Side-chain swaps in a nanobody against a DUF6965 protein

The target is a DUF6965 domain-containing protein from Bacteroidaceae, possibly a single domain of it: MKKIEKKVYTVEEVDELKKWFDNQTLPQSMQINSSAYSPDLKDTVAMLFEQAYICCNNPKMQGCLLLLENIKKNLEEKKGIE

The starting binder is a 120-residue nanobody: DVQLVESGGGLVQAGGSLGLSCAASGTIYFIYVAGWYRQAPGKQREMVATSRSNGSTNYADSAKGRFTISRDNAKNTVYLQMNSLKPEDTAVYYCNYKTLDINVRKLDYWGQGTQVTVSS

The site is mostly helical. One stretch of the target presents Thr44, Met47, Leu48, Glu50 and Gln51, and another presents Gly63, Cys64, Leu66, Leu67, Asn70 and Ile71, with loop residues such as Met30, Ile32, Pro39 and Met61 nearby. Numbering runs sequentially along each chain, with no antibody scheme.

At the start, the nanobody's CDR1 loop lays Tyr29 against target Gly63, Leu66 and Leu67, Phe30 against Met47, Leu48 and Gln51, and Tyr32 against Met47. From CDR3, Leu100 meets target Leu67, Val104 meets Ile71, and the Ile102 backbone hydrogen-bonds to Asn70. Framework Ala74 rests on target Met61.

Every structure and binding effect here is computed, and none is measured. All swaps are in the nanobody, and each mutant is compared with the working design, the best so far.

What do p.Thr27Ala and p.Tyr32Phe in CDR1 do alongside p.Val104Thr in CDR3?

Prediction: the mutant ranks worse, and it cannot be placed reliably on the target. Thr27 had no regular contact to lose. Phe32 drops a hydroxyl from the ring that met target Met47, while Thr104 adds one where valine faced the greasy Ile71. Either could be the cost.

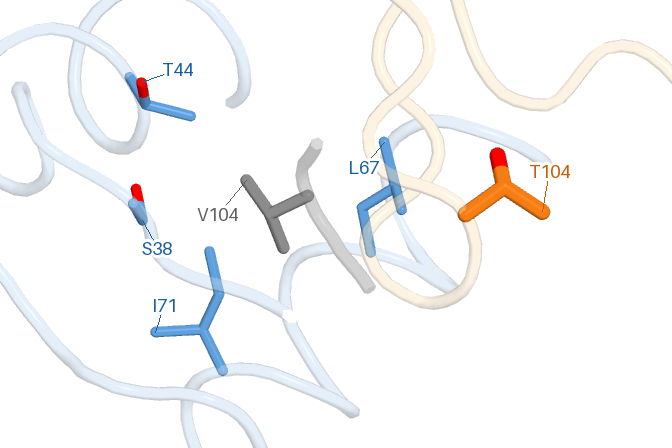
The p.Val104Thr swap, overlaid on the earlier pose near target Leu67 and Ile71, with the old side chain gray, the new one orange and target residues blue. In every panel, a dashed line is a polar contact in that particular model; the description keeps to bonds found in a majority of the models.

How does the nanobody respond to p.Phe30Tyr, p.Ser53Gln and p.Ile102Gln, one in each CDR?

Prediction: the effect is strongly negative, with no dependable binding geometry. Ser53 only grazed target Met47 and Gln51, but the other swaps bring polar groups to established contacts, Phe30's by Met47 and Leu48 and Ile102's by Asn70. Burying such groups without partners is a plausible penalty.

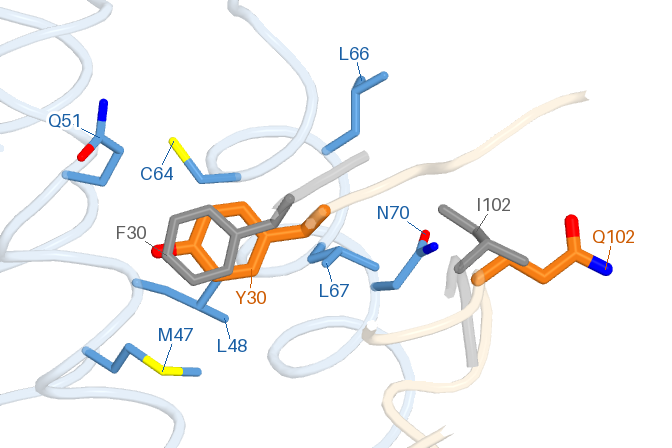
Swaps p.Phe30Tyr and p.Ile102Gln with target Met47, Leu48, Gln51 and Asn70.

What about p.Tyr29His and p.Tyr32Met with p.Ile102Asn?

Prediction: this mutant ranks far worse, and its position is uncertain. Histidine offers target Leu66 and Leu67 a smaller, more polar ring, and methionine replaces the flat face against Met47 with a flexible chain. Asparagine could still make the backbone bond to Asn70, but it gives up isoleucine's hydrophobic bulk.

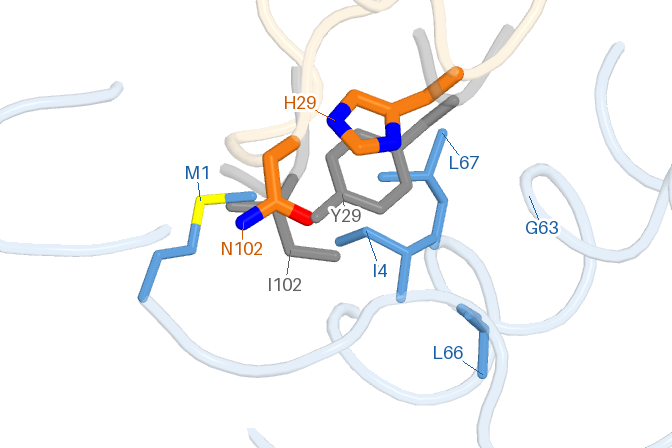
Swaps p.Tyr29His and p.Ile102Asn with target Gly63, Leu66 and Leu67.

What happens with p.Ser53Tyr alone, in CDR2?

Prediction: affinity increases in the model, and this becomes the working design. Where serine only brushed target Met47 and Gln51, tyrosine lies against Met47 and Glu50 and hydrogen-bonds to Glu50. A ring with a polar tip seems to suit this border between greasy and charged surface.

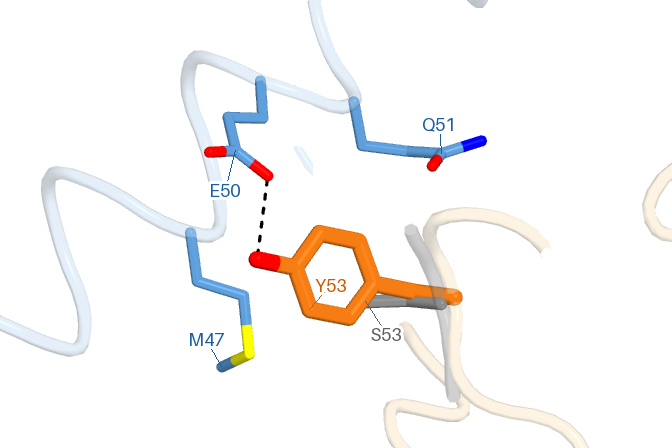
The p.Ser53Tyr swap beside target Met47, Glu50 and Gln51.

What does p.Val104Leu do by itself?

Prediction: the ranking is essentially unchanged, so the working design keeps valine. The longer leucine holds target Ile71 and also reaches Ile32. However, the nanobody's Leu100 loses target Leu67 and its Arg105 loses Ala36, so gains and losses along CDR3 may cancel.

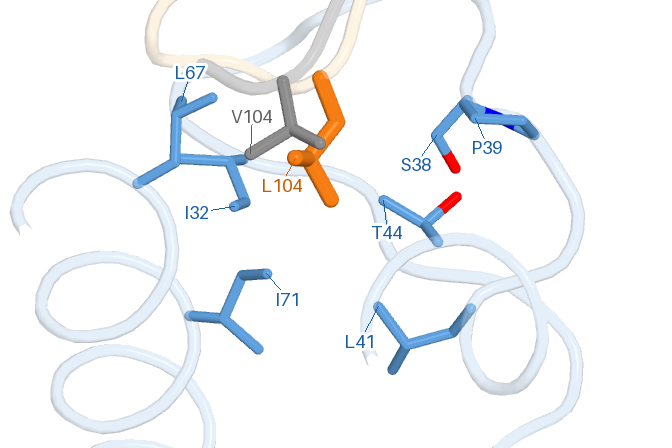
The p.Val104Leu swap among target Ile32, Leu67 and Ile71.

How do p.Tyr29Lys, p.Tyr32Asn and p.Leu100Pro fare together?

Prediction: modelled affinity decreases sharply, and no trustworthy pose emerges. The rings that covered target Leu66, Leu67 and Met47 give way to a charge and a small amide, both poor matches for nonpolar surface. Proline may also distort CDR3 by restricting its backbone.

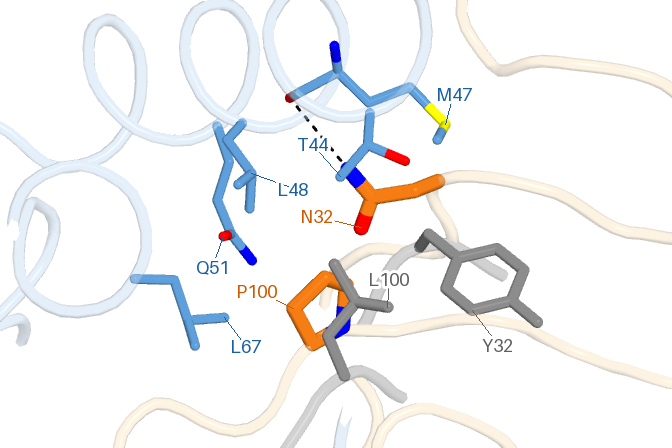
Swaps p.Leu100Pro and p.Tyr32Asn with target Met47, Leu48 and Leu67.

What follows from p.Val33Gly in CDR1, p.Tyr53Ser in CDR2 and p.Asn103Asp in CDR3?

Prediction: the effect is negative. Ser53 makes a backbone hydrogen bond to target Gln51 but gives up tyrosine's hold on Met47 and Glu50. Asp103 touches target Ile32, where asparagine bonded to Asn33 and leaned on Ala36. Position 33 of the nanobody has no lasting contact either way. Undoing the earlier tyrosine gain probably contributes.

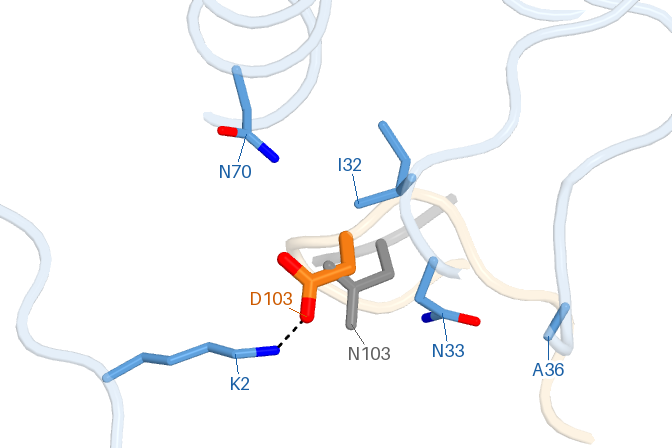
The p.Asn103Asp swap near target Ile32, Asn33 and Ala36.

Where do p.Asn54Ser in CDR2 and p.Asp101Glu and p.Ile102Thr in CDR3 leave the design?

Prediction: it ranks much worse, without a reliable placement. Asn54 and Asp101 only skimmed target Glu50 and Leu67, respectively. Ile102 sat against Leu66 as well as bonding to Asn70, and the smaller, polar threonine may cover that leucine poorly, though its share of the loss is unknown.

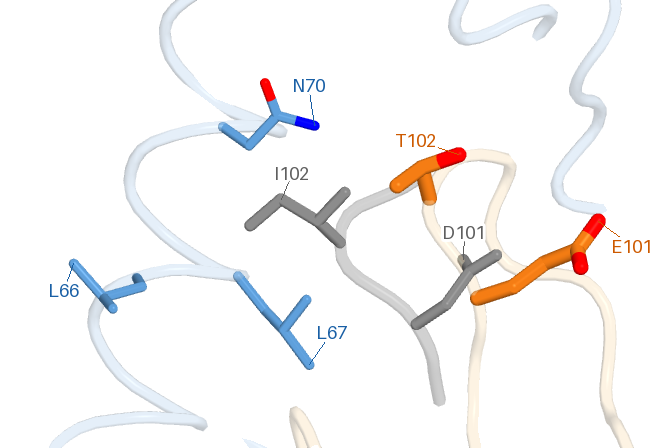
Swaps p.Ile102Thr and p.Asp101Glu, overlaid on the earlier pose by target Leu66, Leu67 and Asn70.

What if p.Tyr53Thr and p.Asn54Phe come with p.Arg105Ser in CDR3?

Prediction: the effect is large and negative, and the pose is unresolved. Threonine lacks the reach that took Tyr53 to target Met47 and Glu50, and Phe54 puts a nonpolar ring near that glutamate. Serine also removes the long chain that Arg105 laid along target Ala36 and Tyr37.

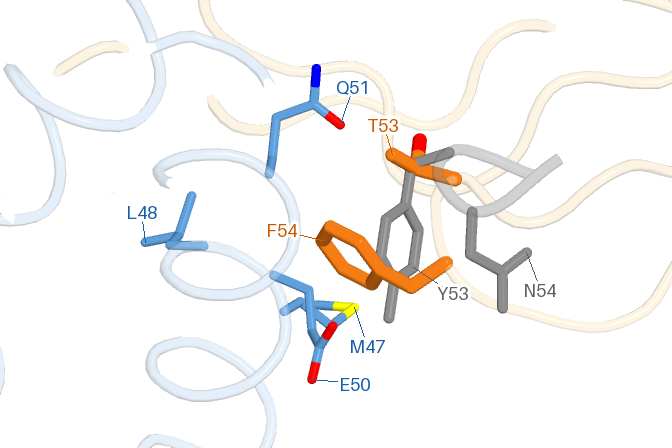
Swaps p.Asn54Phe and p.Tyr53Thr near target Met47, Glu50 and Gln51.

How does CDR3 take p.Asn103Ser, p.Val104Tyr and p.Arg105Lys?

Prediction: computed affinity decreases. Tyr104 keeps target Ile71 and adds a hydrogen bond to Asn74. Its neighbours, though, lose their contacts with target Asn33, Ala36 and Tyr37, leaving Ser103 just brushing Asn70 and Lys105 just brushing Ile32. The new bond apparently does not make up the difference.

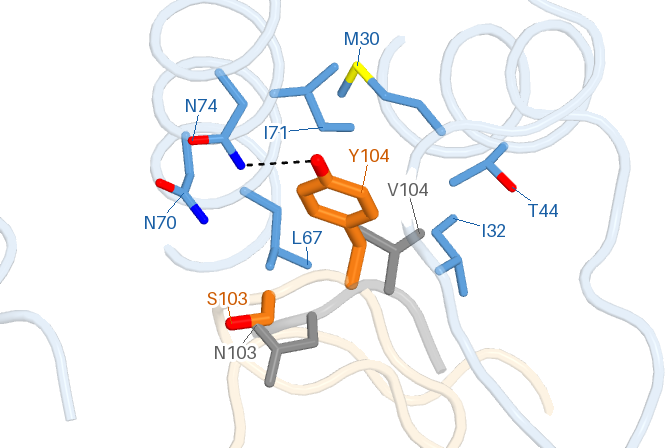
Swaps p.Val104Tyr and p.Asn103Ser with target Asn70, Ile71 and Asn74.

What comes of p.Tyr29Glu, p.Tyr32Gly and p.Leu100Ile?

Prediction: the mutant ranks far worse and finds no convincing fit. Glutamate brings a charge to the target's Leu66 and Leu67, and glycine leaves no side chain for Met47. Isoleucine stays hydrophobic but changes shape, with an effect that cannot be separated from the other two.

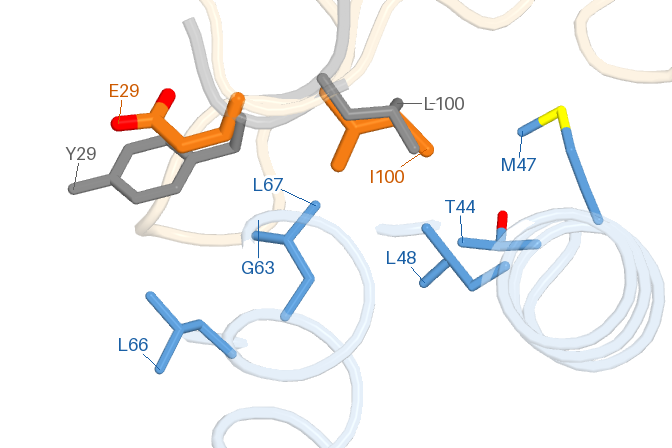
Swaps p.Tyr29Glu and p.Leu100Ile with target Met47, Gly63, Leu66 and Leu67.

And p.Tyr53Phe with p.Ile102Arg and p.Arg105Leu?

Prediction: expected affinity falls steeply, and the binding arrangement is uncertain. Phenylalanine keeps the ring but cannot hydrogen-bond to target Glu50. Arg102 places a long, charged chain where isoleucine met Leu66, and Leu105 shortens the side chain that reached Ala36 and Tyr37. Any of these could contribute.

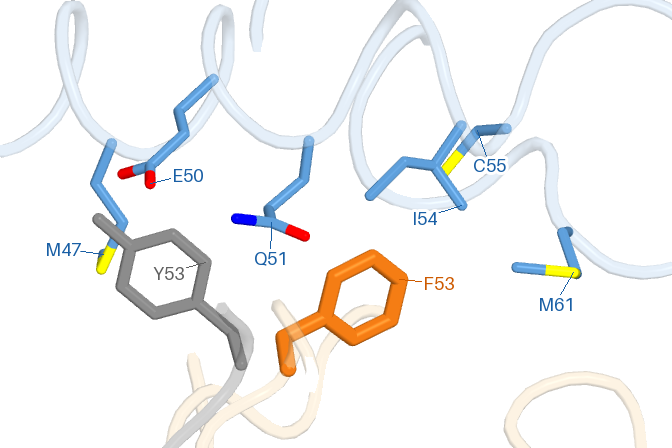
The p.Tyr53Phe swap beside target Met47, Glu50 and Gln51.

What is the result of p.Phe30Leu, p.Asn103Asp and p.Val104Leu?

Prediction: the effect is positive, and all three swaps enter the working design. Leu30 keeps target Met47 and Leu48 but lets go of Gln51. Asp103 retains the hydrogen bond to Asn33, and Leu104 spreads from Ile71 to Met30, Ile32 and Leu67, a hydrophobic patch well suited to leucine.

The wider interface shifts too. Framework Asn73 gains a backbone hydrogen bond to target Gln51, and Asn76 takes over Met61 from Ala74. Leu100 moves from target Leu67 to Pro39, and Tyr53 trades its Glu50 bond for bonds to Gln51. Since Leu104 alone was neutral, the gain seems to need one or both companion swaps.

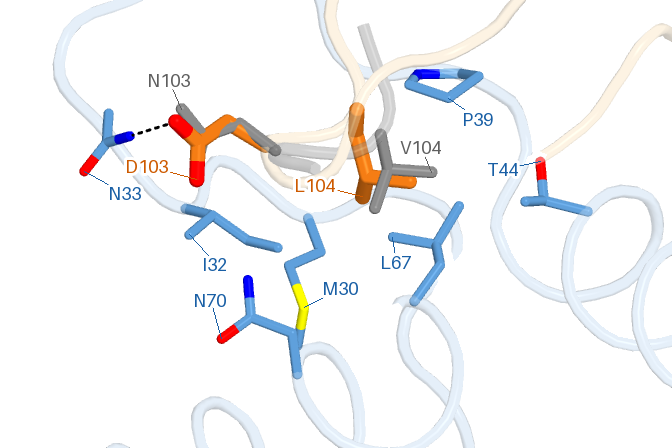
Swaps p.Val104Leu and p.Asn103Asp among target Met30, Ile32, Asn33 and Leu67.

What does p.Asp101Glu do on its own?

Prediction: it ranks far worse, and the model no longer places the nanobody with confidence. Asp101 made only glancing contact with target Leu67, and glutamate keeps its charge while adding one methylene. The contacts do not explain so large a drop.

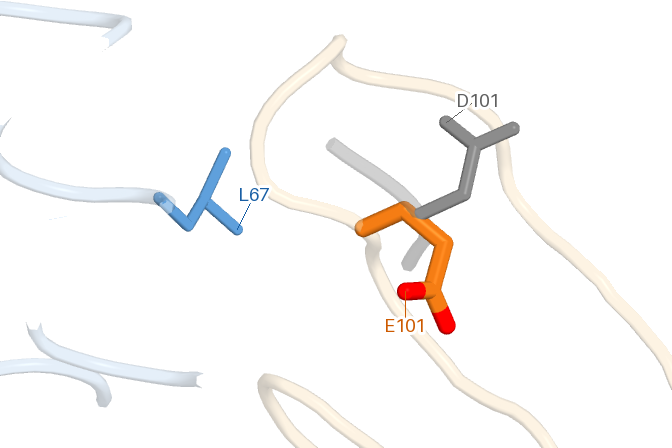
The p.Asp101Glu swap, overlaid on the earlier pose next to target Leu67.

How do p.Tyr29Phe, p.Leu100Ile and p.Lys106Arg compare?

Prediction: the effect is strongly negative. Phe29 keeps target Gly63, Leu66 and Leu67 and adds a hydrogen bond between its backbone and that of Cys64. Ile100 leaves Pro39 and only grazes Leu67, while Arg106 reaches Pro39 where lysine had no stable contact. The looser fit at position 100 may matter, but these contacts hardly account for the size of the loss.

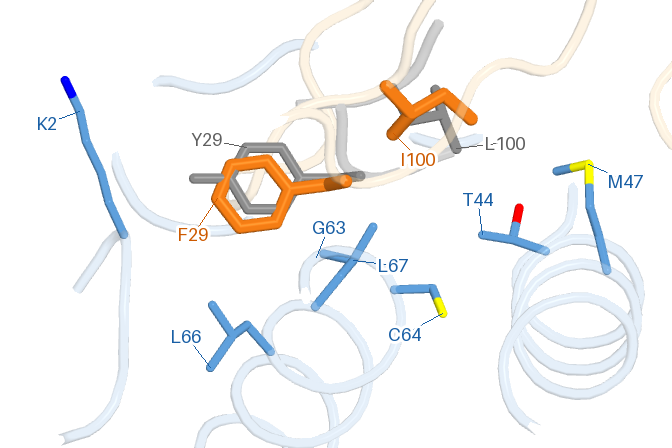
Swaps p.Tyr29Phe and p.Leu100Ile with target Gly63, Cys64, Leu66 and Leu67.

What do p.Val33Gly, p.Tyr53His and p.Asp101Glu do in combination?

Prediction: the mutant ranks better and becomes the working design. His53 stays against target Met47 and hydrogen-bonds to Glu50, replacing tyrosine's bonds to Gln51. Gly33 has no steady contact, and Glu101 only skims Leu67. Elsewhere, Tyr29 gains the backbone bond to target Cys64 and Arg105 meets Ile32, while Asp103 loses Asn33.

Glu101 was very costly alone, so its effect evidently depends on context. Histidine's fit or glycine's flexibility might accommodate it, but neither is tested separately.

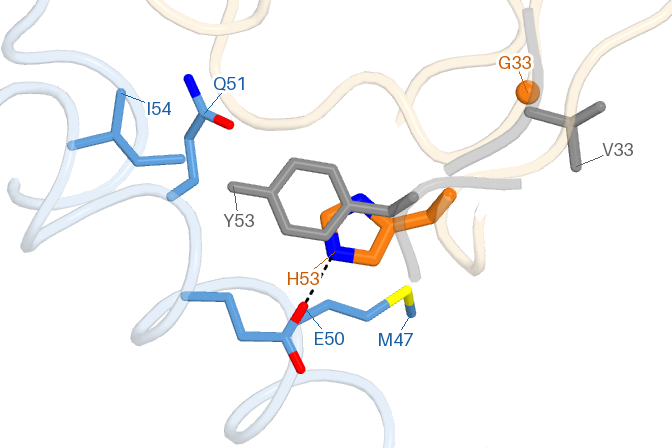
Swaps p.Tyr53His and p.Val33Gly near target Met47, Glu50 and Gln51.

That mutant is the best overall, ranking far better than the start, with a confidently predicted interface. It carries p.Phe30Leu, p.Val33Gly, p.Ser53His, p.Asp101Glu, p.Asn103Asp and p.Val104Leu.

Its sequence is: DVQLVESGGGLVQAGGSLGLSCAASGTIYLIYGAGWYRQAPGKQREMVATSRHNGSTNYADSAKGRFTISRDNAKNTVYLQMNSLKPEDTAVYYCNYKTLEIDLRKLDYWGQGTQVTVSS

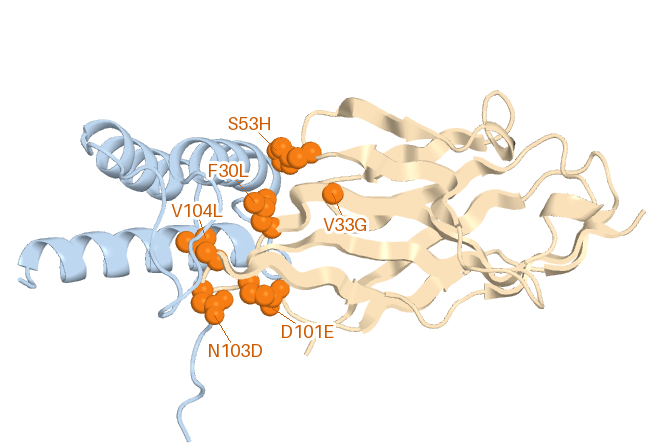
The final complex, with the target pale blue, the nanobody pale orange and side chains that differ from the start as orange spheres.

The predictions favor hydrophobic cover across the target's helices. In CDR1, that means Tyr29 over target Gly63, Leu66 and Leu67, Leu30 against Met47 and Leu48, and Tyr32 on Met47. In CDR3, it means Leu100 by target Pro39 and Thr44, Ile102 on Leu66 and Leu67 with its backbone bonded to Asn70, and Leu104 among Met30, Leu67 and Ile71. At the polar edge, they favor a hydrogen-bonding ring at nanobody position 53, tyrosine or histidine, able to reach target Met47 and Glu50 or Gln51.

They argue against shrinking these anchors to small polar residues or putting charges on the leucine-rich surface. Every mutant that replaces the nanobody's Tyr29, Tyr32, Leu100, Ile102 or Arg105 ranks worse, even with similar side chains, although each carries other swaps that may share the blame. Glu101 is favored only together with Gly33 and His53, and is best avoided as a lone swap.